# Editing a minibinder against a DinB-like protein

A tryptophan on a loop marks this site, alongside a helical surface rich in histidines. The target was a DinB-like domain-containing protein from Oscillospiraceae, possibly just one domain of it. Every structure and binding outcome here was computed, and none was measured.

Target: MNKIAIELGKIIEIYKNDFSGLDEQITSLRISQDKWTLKEIVGHLIDSASNNHQRFIRFQLSEVLEFPDYKNSEWLRVQKHQNMKFSELLLLFYYYNKLIINILLNLDEKCLENRWNINWDEDSQYITFESLLNHYVNHMKSHLTHFRERLSELEYLHVDT

Starting binder: MTISEKLSEFRRAVKERLGIDLGDQGLPPDIRAALARYDPADLVRFIAENPEIRRELRLWASI

Predicted starting complex, target first:
């Protein structure tokens, strides 16, 4: 468990250190209708933290978790992260994950085998708390690449205009 | 069809057929590799018929 918490800590430090100085204007730019802005990528990570904070707590309170999924596009539409400052989004993402890291560092490892009933279809299926923790870290790593690629695209287009 | 066009079509199809909202996210590596070789519609049908793969994709979308 300490390994996952340490890895998560390294990732959120990268986000904060590398992106806190970005010009606000570039963080609001949309390359195309079907692409998220930099604010929306971080906003999605906040929504992920919000859902997983609850999942991680509830996994420790019951052997079987019942918890809904969420839909990214609906949450972005309702949250309207574009109306916030990027600095505020980045700090919220950072400190929400500091709270999550505290949960990970103090969890009872017997809970790692507890199951989430992800019966979102007719088929019954479980994932374990341990599996969810690994998915959470890997998802955040994937979005770091996503953010860097989007930033590079925006810097290229911004310089050429 | 470019990979970017395949990604857009794949995301649309999984949302419509499977109710999986990927948003602008990337794909799990195995699915991305499969998308390079197969039409999006064929891959979505394969995923729909394979519950384990479908559930992993849905988990990926709702992390």

The 63-residue binder met the target mainly through the loop after helix 1, helix 4 and its final residue. Each trial edited the binder and was compared with the reference, the best design up to that point.

## Trial 1: D24S

Binder loop residue D24 lay against target K35, W36 and H146, hydrogen-bonded to H146 and the W36 backbone, and formed a salt bridge with R150. Serine gave a predicted loss. It stayed beside K35 and W36 and bonded to the target's D34 backbone, but gave up H146 and R150, probably being too short and uncharged to replace aspartate.

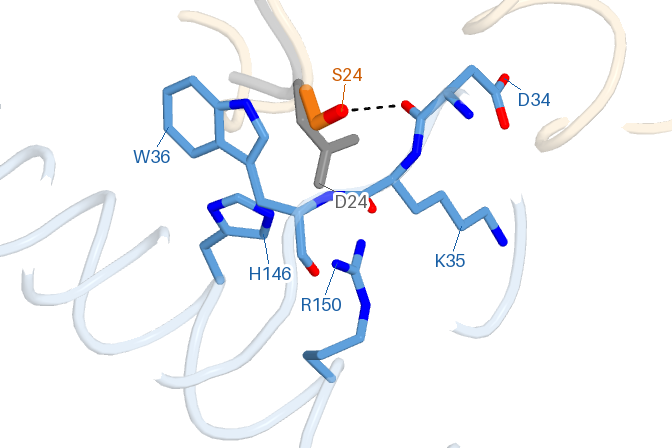
D24S near target K35, W36, H146 and R150, with the old side chain gray, the new one orange and target residues blue. In every panel, a dashed line is a polar contact in that particular model; only those that persist from model to model count as bonds in the text.

## Trial 2: D24I, I63L

D24 changed again, along with terminal I63, which rested on target H135, Y136 and H139 and bonded through its backbone to S48 and Y70. The pair was computed to be unfavorable. L63 traded Y136 for a backbone bond to target N52. I24 made no polar bonds, the likelier cost, though neither edit was isolated.

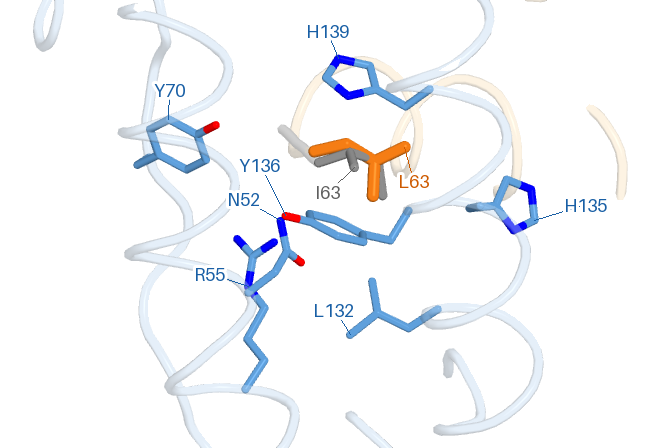
I63L among target N52, Y70, H135, Y136 and H139.

## Trial 3: R55L, I63L

I63L was now paired with an edit at binder R55, which lay in helix 4 against target I118 and hydrogen-bonded to Q125. The result was a predicted gain, and this became the reference. L55 touched target I118, S124 and Q125, while L63 kept H135 and H139. Leucine may suit the nonpolar I118 better than arginine, but the credit could not be divided.

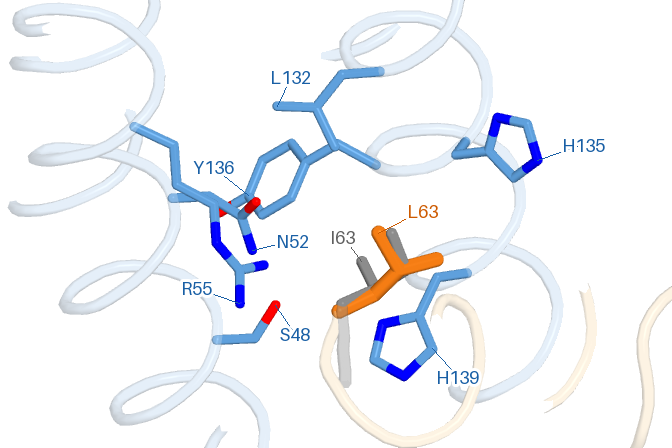
I63L with target S48, N52, H135, Y136 and H139.

## Trial 4: G26A

Binder loop residue G26 only grazed target S142. Alanine was computed to be favorable and was carried forward. A26 nestled against target S142, H143 and H146, and binder R32 gained a salt bridge with target E149. The methyl group probably filled a small gap and may have steadied the loop.

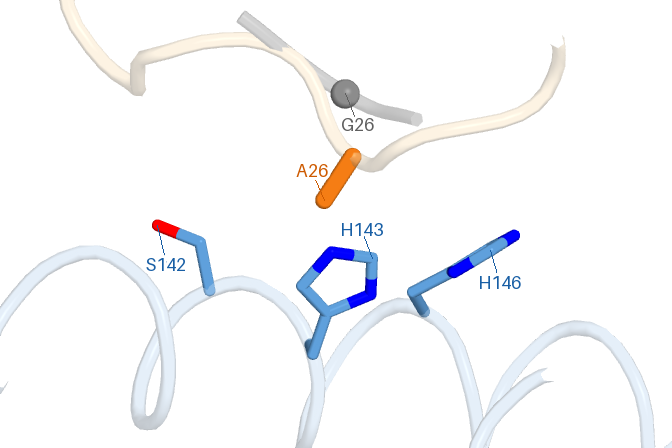
G26A beside target S142, H143 and H146.

## Trial 5: L7R, D24Q

L7 in binder helix 1 had no lasting contact, while D24 held target K35, W36, H146 and R150. The prediction was essentially unchanged, so the reference stayed. Q24 touched only target D34 and W36, and R7 brushed E149. The contacts did not explain why losing the R150 salt bridge was tolerated here.

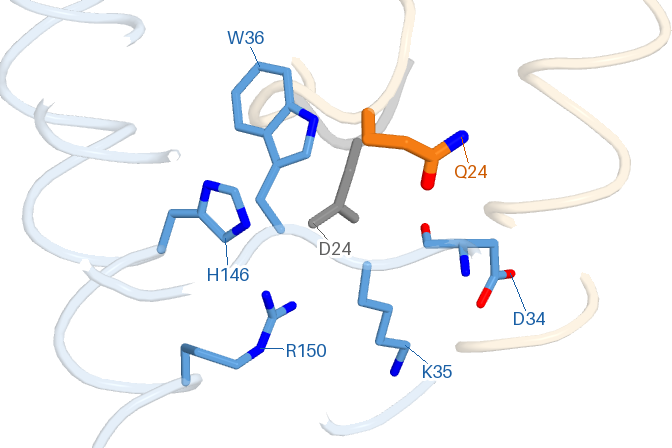
D24Q near target D34, W36, H146 and R150.

## Trial 6: R54T, E56D

In binder helix 4, R54 formed a salt bridge with target D121, and E56 skimmed target H135. Editing both made no clear predicted difference. T54 lost contact and D56 remained marginal, suggesting that this salt bridge added little.

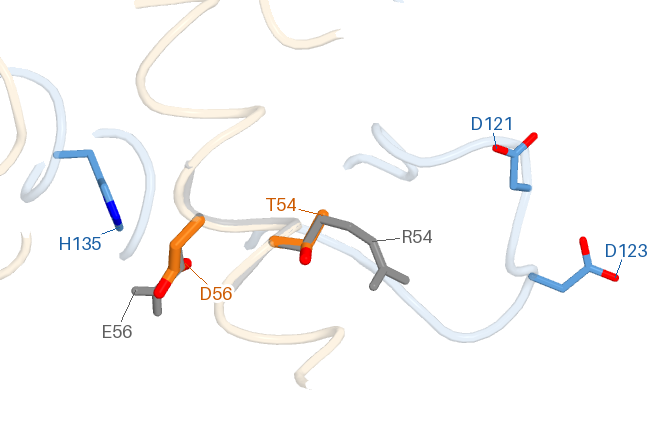
R54T and E56D with target D121, D123 and H135.

## Trial 7: D24G, L27I, R32Q, S62V

Besides D24, this trial changed binder L27, a loop residue grazing target S142; R32 in helix 2, paired with target E149; and S62 in helix 4, bonded to target R55. A predicted loss followed. G24 made only fleeting contacts, and I27 and Q32 none that lasted. V62 kept the backbone bond and met target D69 and W120. Losing the R150 and E149 salt bridges may have outweighed that packing.

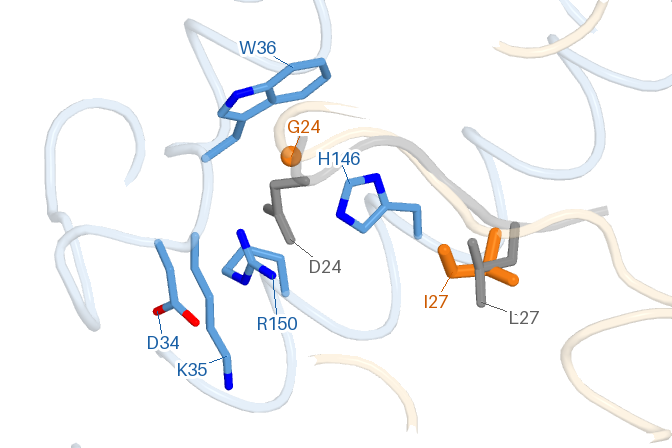
D24G and L27I, shown with target K35, W36, H146 and R150.

## Trial 8: L7R, V14A, L59V, S62Q

Binder L7 and V14, in helix 1, had no regular target partners. In helix 4, L59 rested on target I127 and H135, and S62 bonded to target R55. Together the edits gave a predicted gain, and all entered the reference.

R7 formed a salt bridge with target E149, V59 added I118 to its neighbors, and Q62 reached D69 and bonded to the Y70 backbone. A14 remained out of contact. Charge pairing, nonpolar fit and glutamine's longer reach were all plausible contributors.

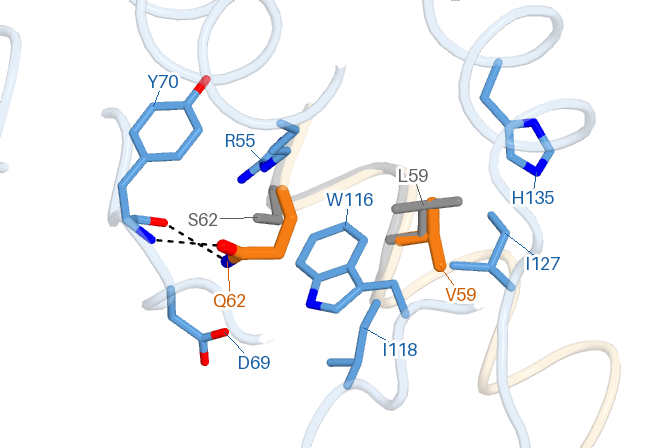
S62Q and L59V with target R55, D69, Y70, I118, I127 and H135.

## Trial 9: L22F, A26R, R32K, Q62R

The backbone of binder loop residue L22 bonded to target N72. Binder A26 sat against target S142, H143 and H146, R32 paired with E149, and Q62 engaged R55, D69 and Y70. The combination was computed to be strongly unfavorable.

F22 and K32 lost contact. R26 left target H143 and paired with E149, which binder R7 released. R62 formed a salt bridge with target D69 but lost the Y70 bond and approached the like-charged K71. The new salt bridges apparently could not repay the disruption.

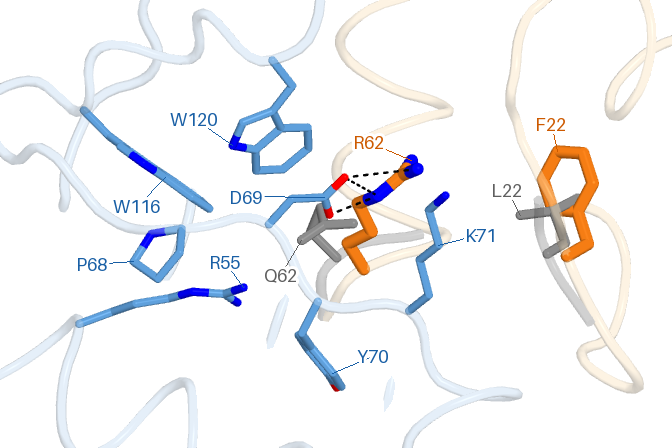
Q62R and L22F, shown with target R55, D69, Y70, K71 and W120.

## Trial 10: L22S, D24L, Q25S, L63Y

Binder L22 and D24 changed along with loop residue Q25, which lay against target W36 and bonded to H139, and L63, which rested on target H135 and H139. The predicted loss was large. The binder could no longer be placed reliably, so no new contacts could be read. Changing the loop and terminus together may have removed too much support.

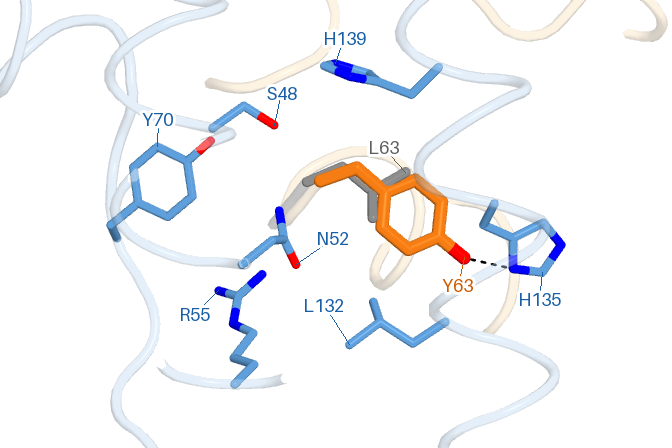
L63Y with target S48, N52, Y70, H135 and H139.

## Trial 11: R7N, Q25Y

Binder R7 paired with target E149, and Q25 held target W36 and H139. These edits were computed to be highly unfavorable. N7 lost the salt bridge. Y25 kept its partners and added target H44 and N72, but binder L22 and A26 lost their backbone bonds, so the ring may have displaced the loop.

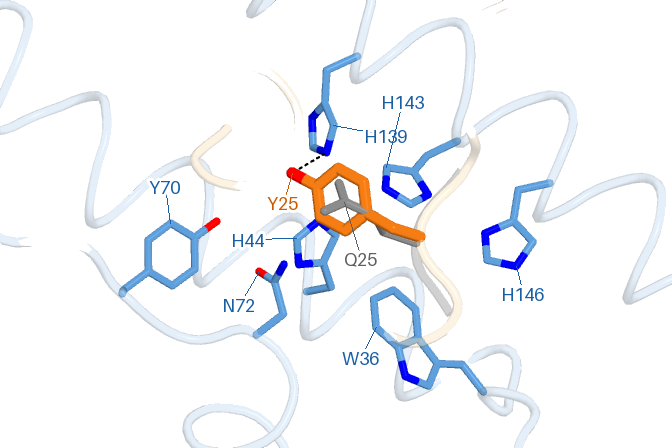
Q25Y among target W36, H44, N72, H139 and H143.

## Trial 12: P51Y, R54V, V59A, L63F

In binder helix 4, P51 brushed target Q125, R54 now had no stable partner, and V59 met target I118, I127 and H135. Binder L63 lay on target H135 and H139. A large predicted loss resulted.

Y51 and V54 remained peripheral, and A59 scarcely reached the isoleucines. F63 added target I127 and L132, yet binder L22 and A26 again lost their backbone bonds. Too little bulk at 59 or too much at 63 could have shifted the fit.

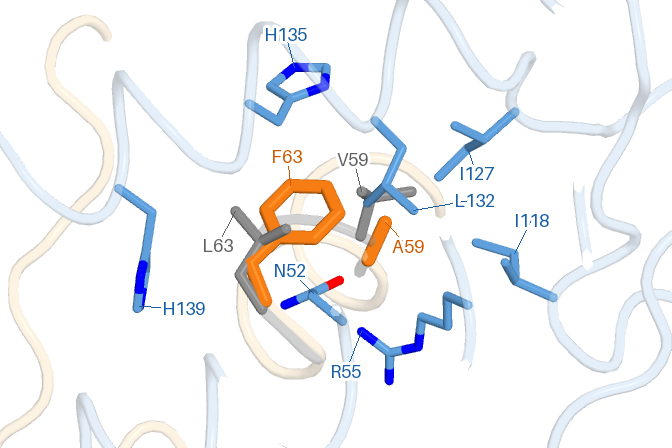
L63F and V59A with target I118, I127, L132, H135 and H139.

## Trial 13: L22I, D24E, Q25I, L27M

These binder loop residues contacted target N72 (L22), the W36 and R150 region (D24), W36 and H139 (Q25) and, faintly, S142 (L27). The set proved strongly unfavorable in the computation. E24 preserved aspartate's partners, but I22 lost the N72 bond, I25 touched only H146, and M27 lost contact. Keeping the acid was apparently insufficient when its neighbors changed.

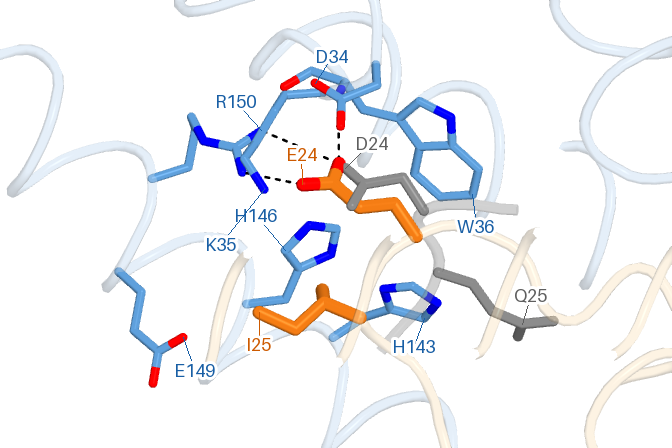
D24E and Q25I near target K35, W36, H143, H146 and R150.

## Trial 14: A26M

Binder A26 fitted against target S142, H143 and H146, with a backbone bond to H143. Methionine brought a predicted loss. It reached target T145 but left H143, and binder L22 and R32 lost their partners. Like arginine, it seemed too long for a space that suited a methyl group.

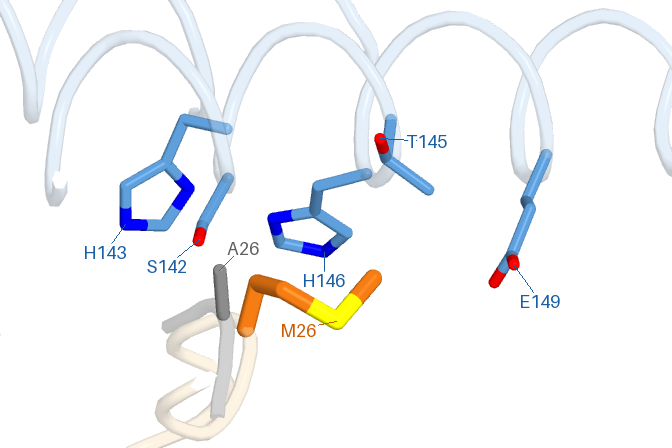
A26M beside target S142, H143, T145 and H146.

## Trial 15: E56R

In this reference, binder E56 hydrogen-bonded to target H135. Reversing its charge was computed to be roughly neutral. R56 found no lasting partner, suggesting that the bond was dispensable.

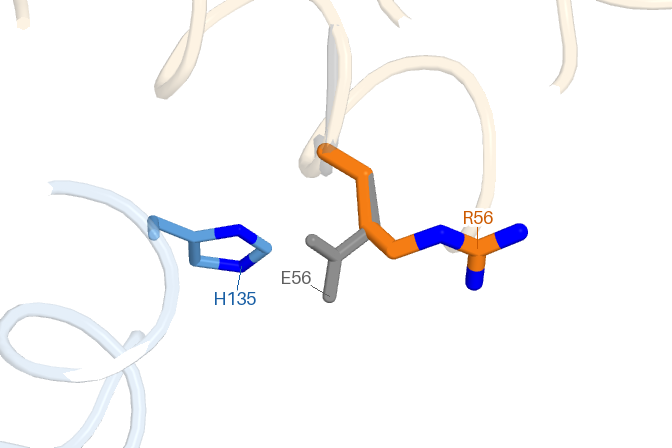
E56R with target H135.

## Trial 16: P51T, E56Y

Binder P51 grazed target Q125, and E56 bonded to target H135. The predicted outcome was about level, and neither edit was kept. T51 settled against Q125 and Y56 against H135, while binder V59 lost H135. One set of modest contacts may simply have replaced another.

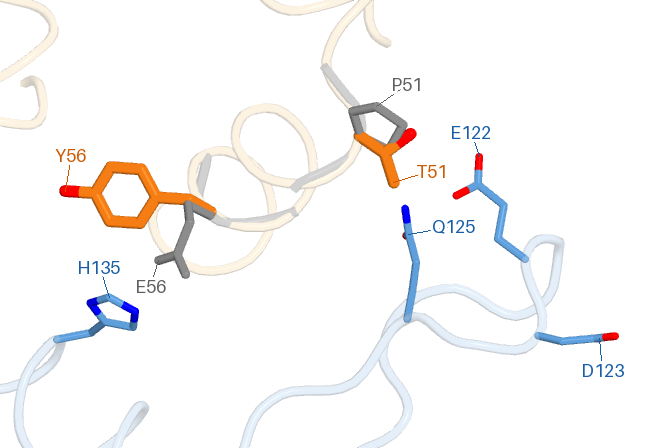
P51T and E56Y with target Q125 and H135.

## Trial 17: L27D

Binder loop residue L27 made only glancing contact with target S142. Aspartate was computed to be unfavorable. Its own contact was equally faint, but binder R7 lost target E149 and A26 lost its bond to H143. The cost was probably indirect, perhaps because leucine supported the loop's shape.

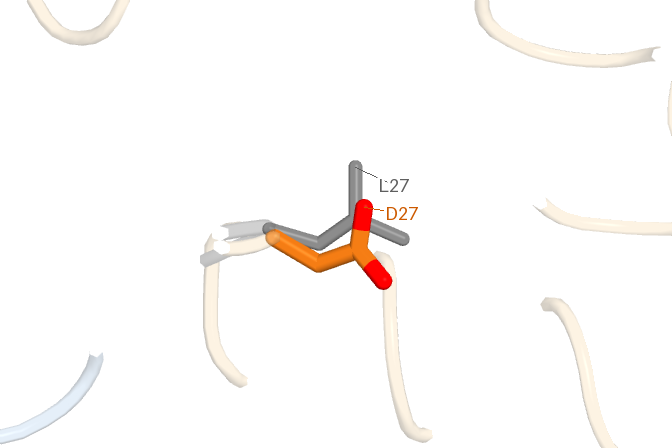
L27D, with no target residue close enough to be drawn.

## Trial 18: S8G

S8 in binder helix 1 lightly brushed target K35. Glycine produced neither a clear predicted gain nor a loss. The contact vanished and had presumably contributed little.

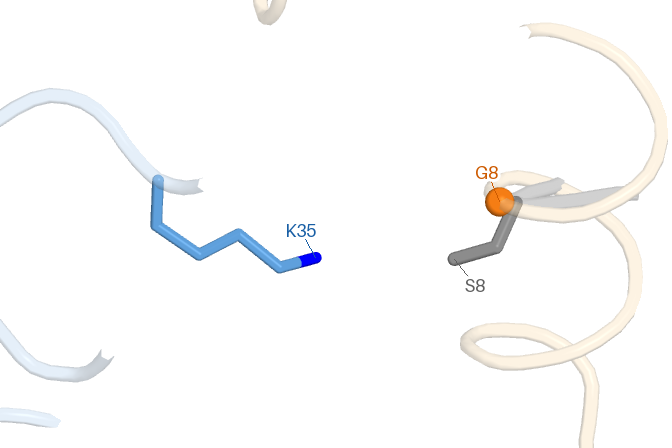
S8G with target K35.

## Trial 19: R7I, L22F, Q25N, L63F

Binder R7 held target E149, L22 held N72, Q25 held W36 and H139, and L63 lay on H135 and H139. Replacing them led to a large predicted loss. I7 lost the salt bridge and F22 the backbone bond. N25 added bonds to target H44 and H143, and F63 spread onto L132 and Y136, but binder A26 lost its H143 bond. The extra contacts may have come at the expense of the loop's seating.

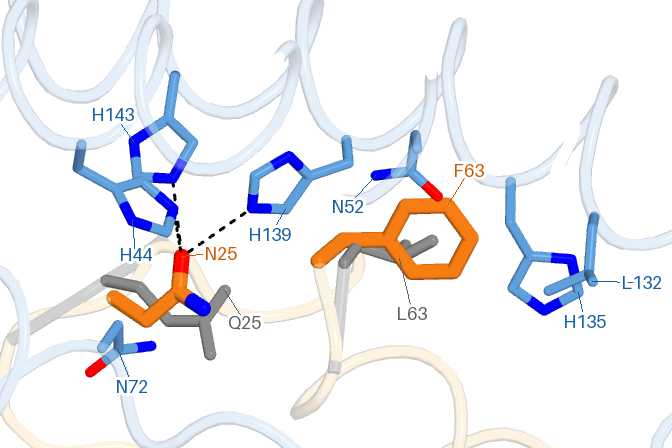
L63F and Q25N with target H44, N52, L132, H135, H139 and H143.

## The final design

The design from trial 8 was best overall, carrying L7R, V14A, G26A, R55L, L59V, S62Q and I63L. It showed a large predicted gain over the start, with a confidently modelled interface.

Final binder: MTISEKRSEFRRAAKERLGIDLGDQALPPDIRAALARYDPADLVRFIAENPEIRLELRVWAQL

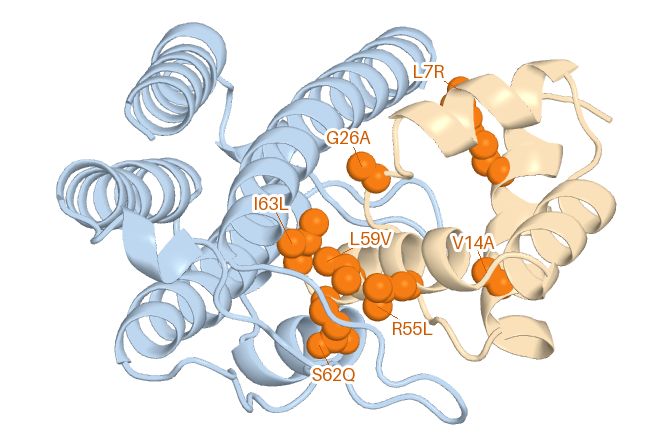
The final complex, with the target pale blue, the binder pale orange and side chains that differ from the start as orange spheres.

## What this target wants

In the binder's loop, the predictions favor alanine at 26, against target S142, H143 and H146, and aspartate at 24, beside target W36 and R150. Single edits supported both, although glutamine at 24 was tolerated alongside L7R. Leucine at 27 was preferred to aspartate despite little direct contact.

Evidence elsewhere came from combined edits. It favors binder L22 with its backbone bonded to target N72, Q25 against W36 and H139, and arginines at 7 and 32 facing E149. At the binder's far end it favors aliphatic residues at 55, 59 and 63 for the surface running from target Q125 and I118 to H135 and H139, with glutamine at 62 reaching the Y70 backbone. Binder positions 8 and 56 appeared permissive.

The predictions argue against long side chains at binder position 26, small or nonpolar ones at 24 and, less certainly, aromatic rings at 22, 25 and 63. Added contacts repeatedly failed to help when the loop lost its backbone bonds to target N72 and H143.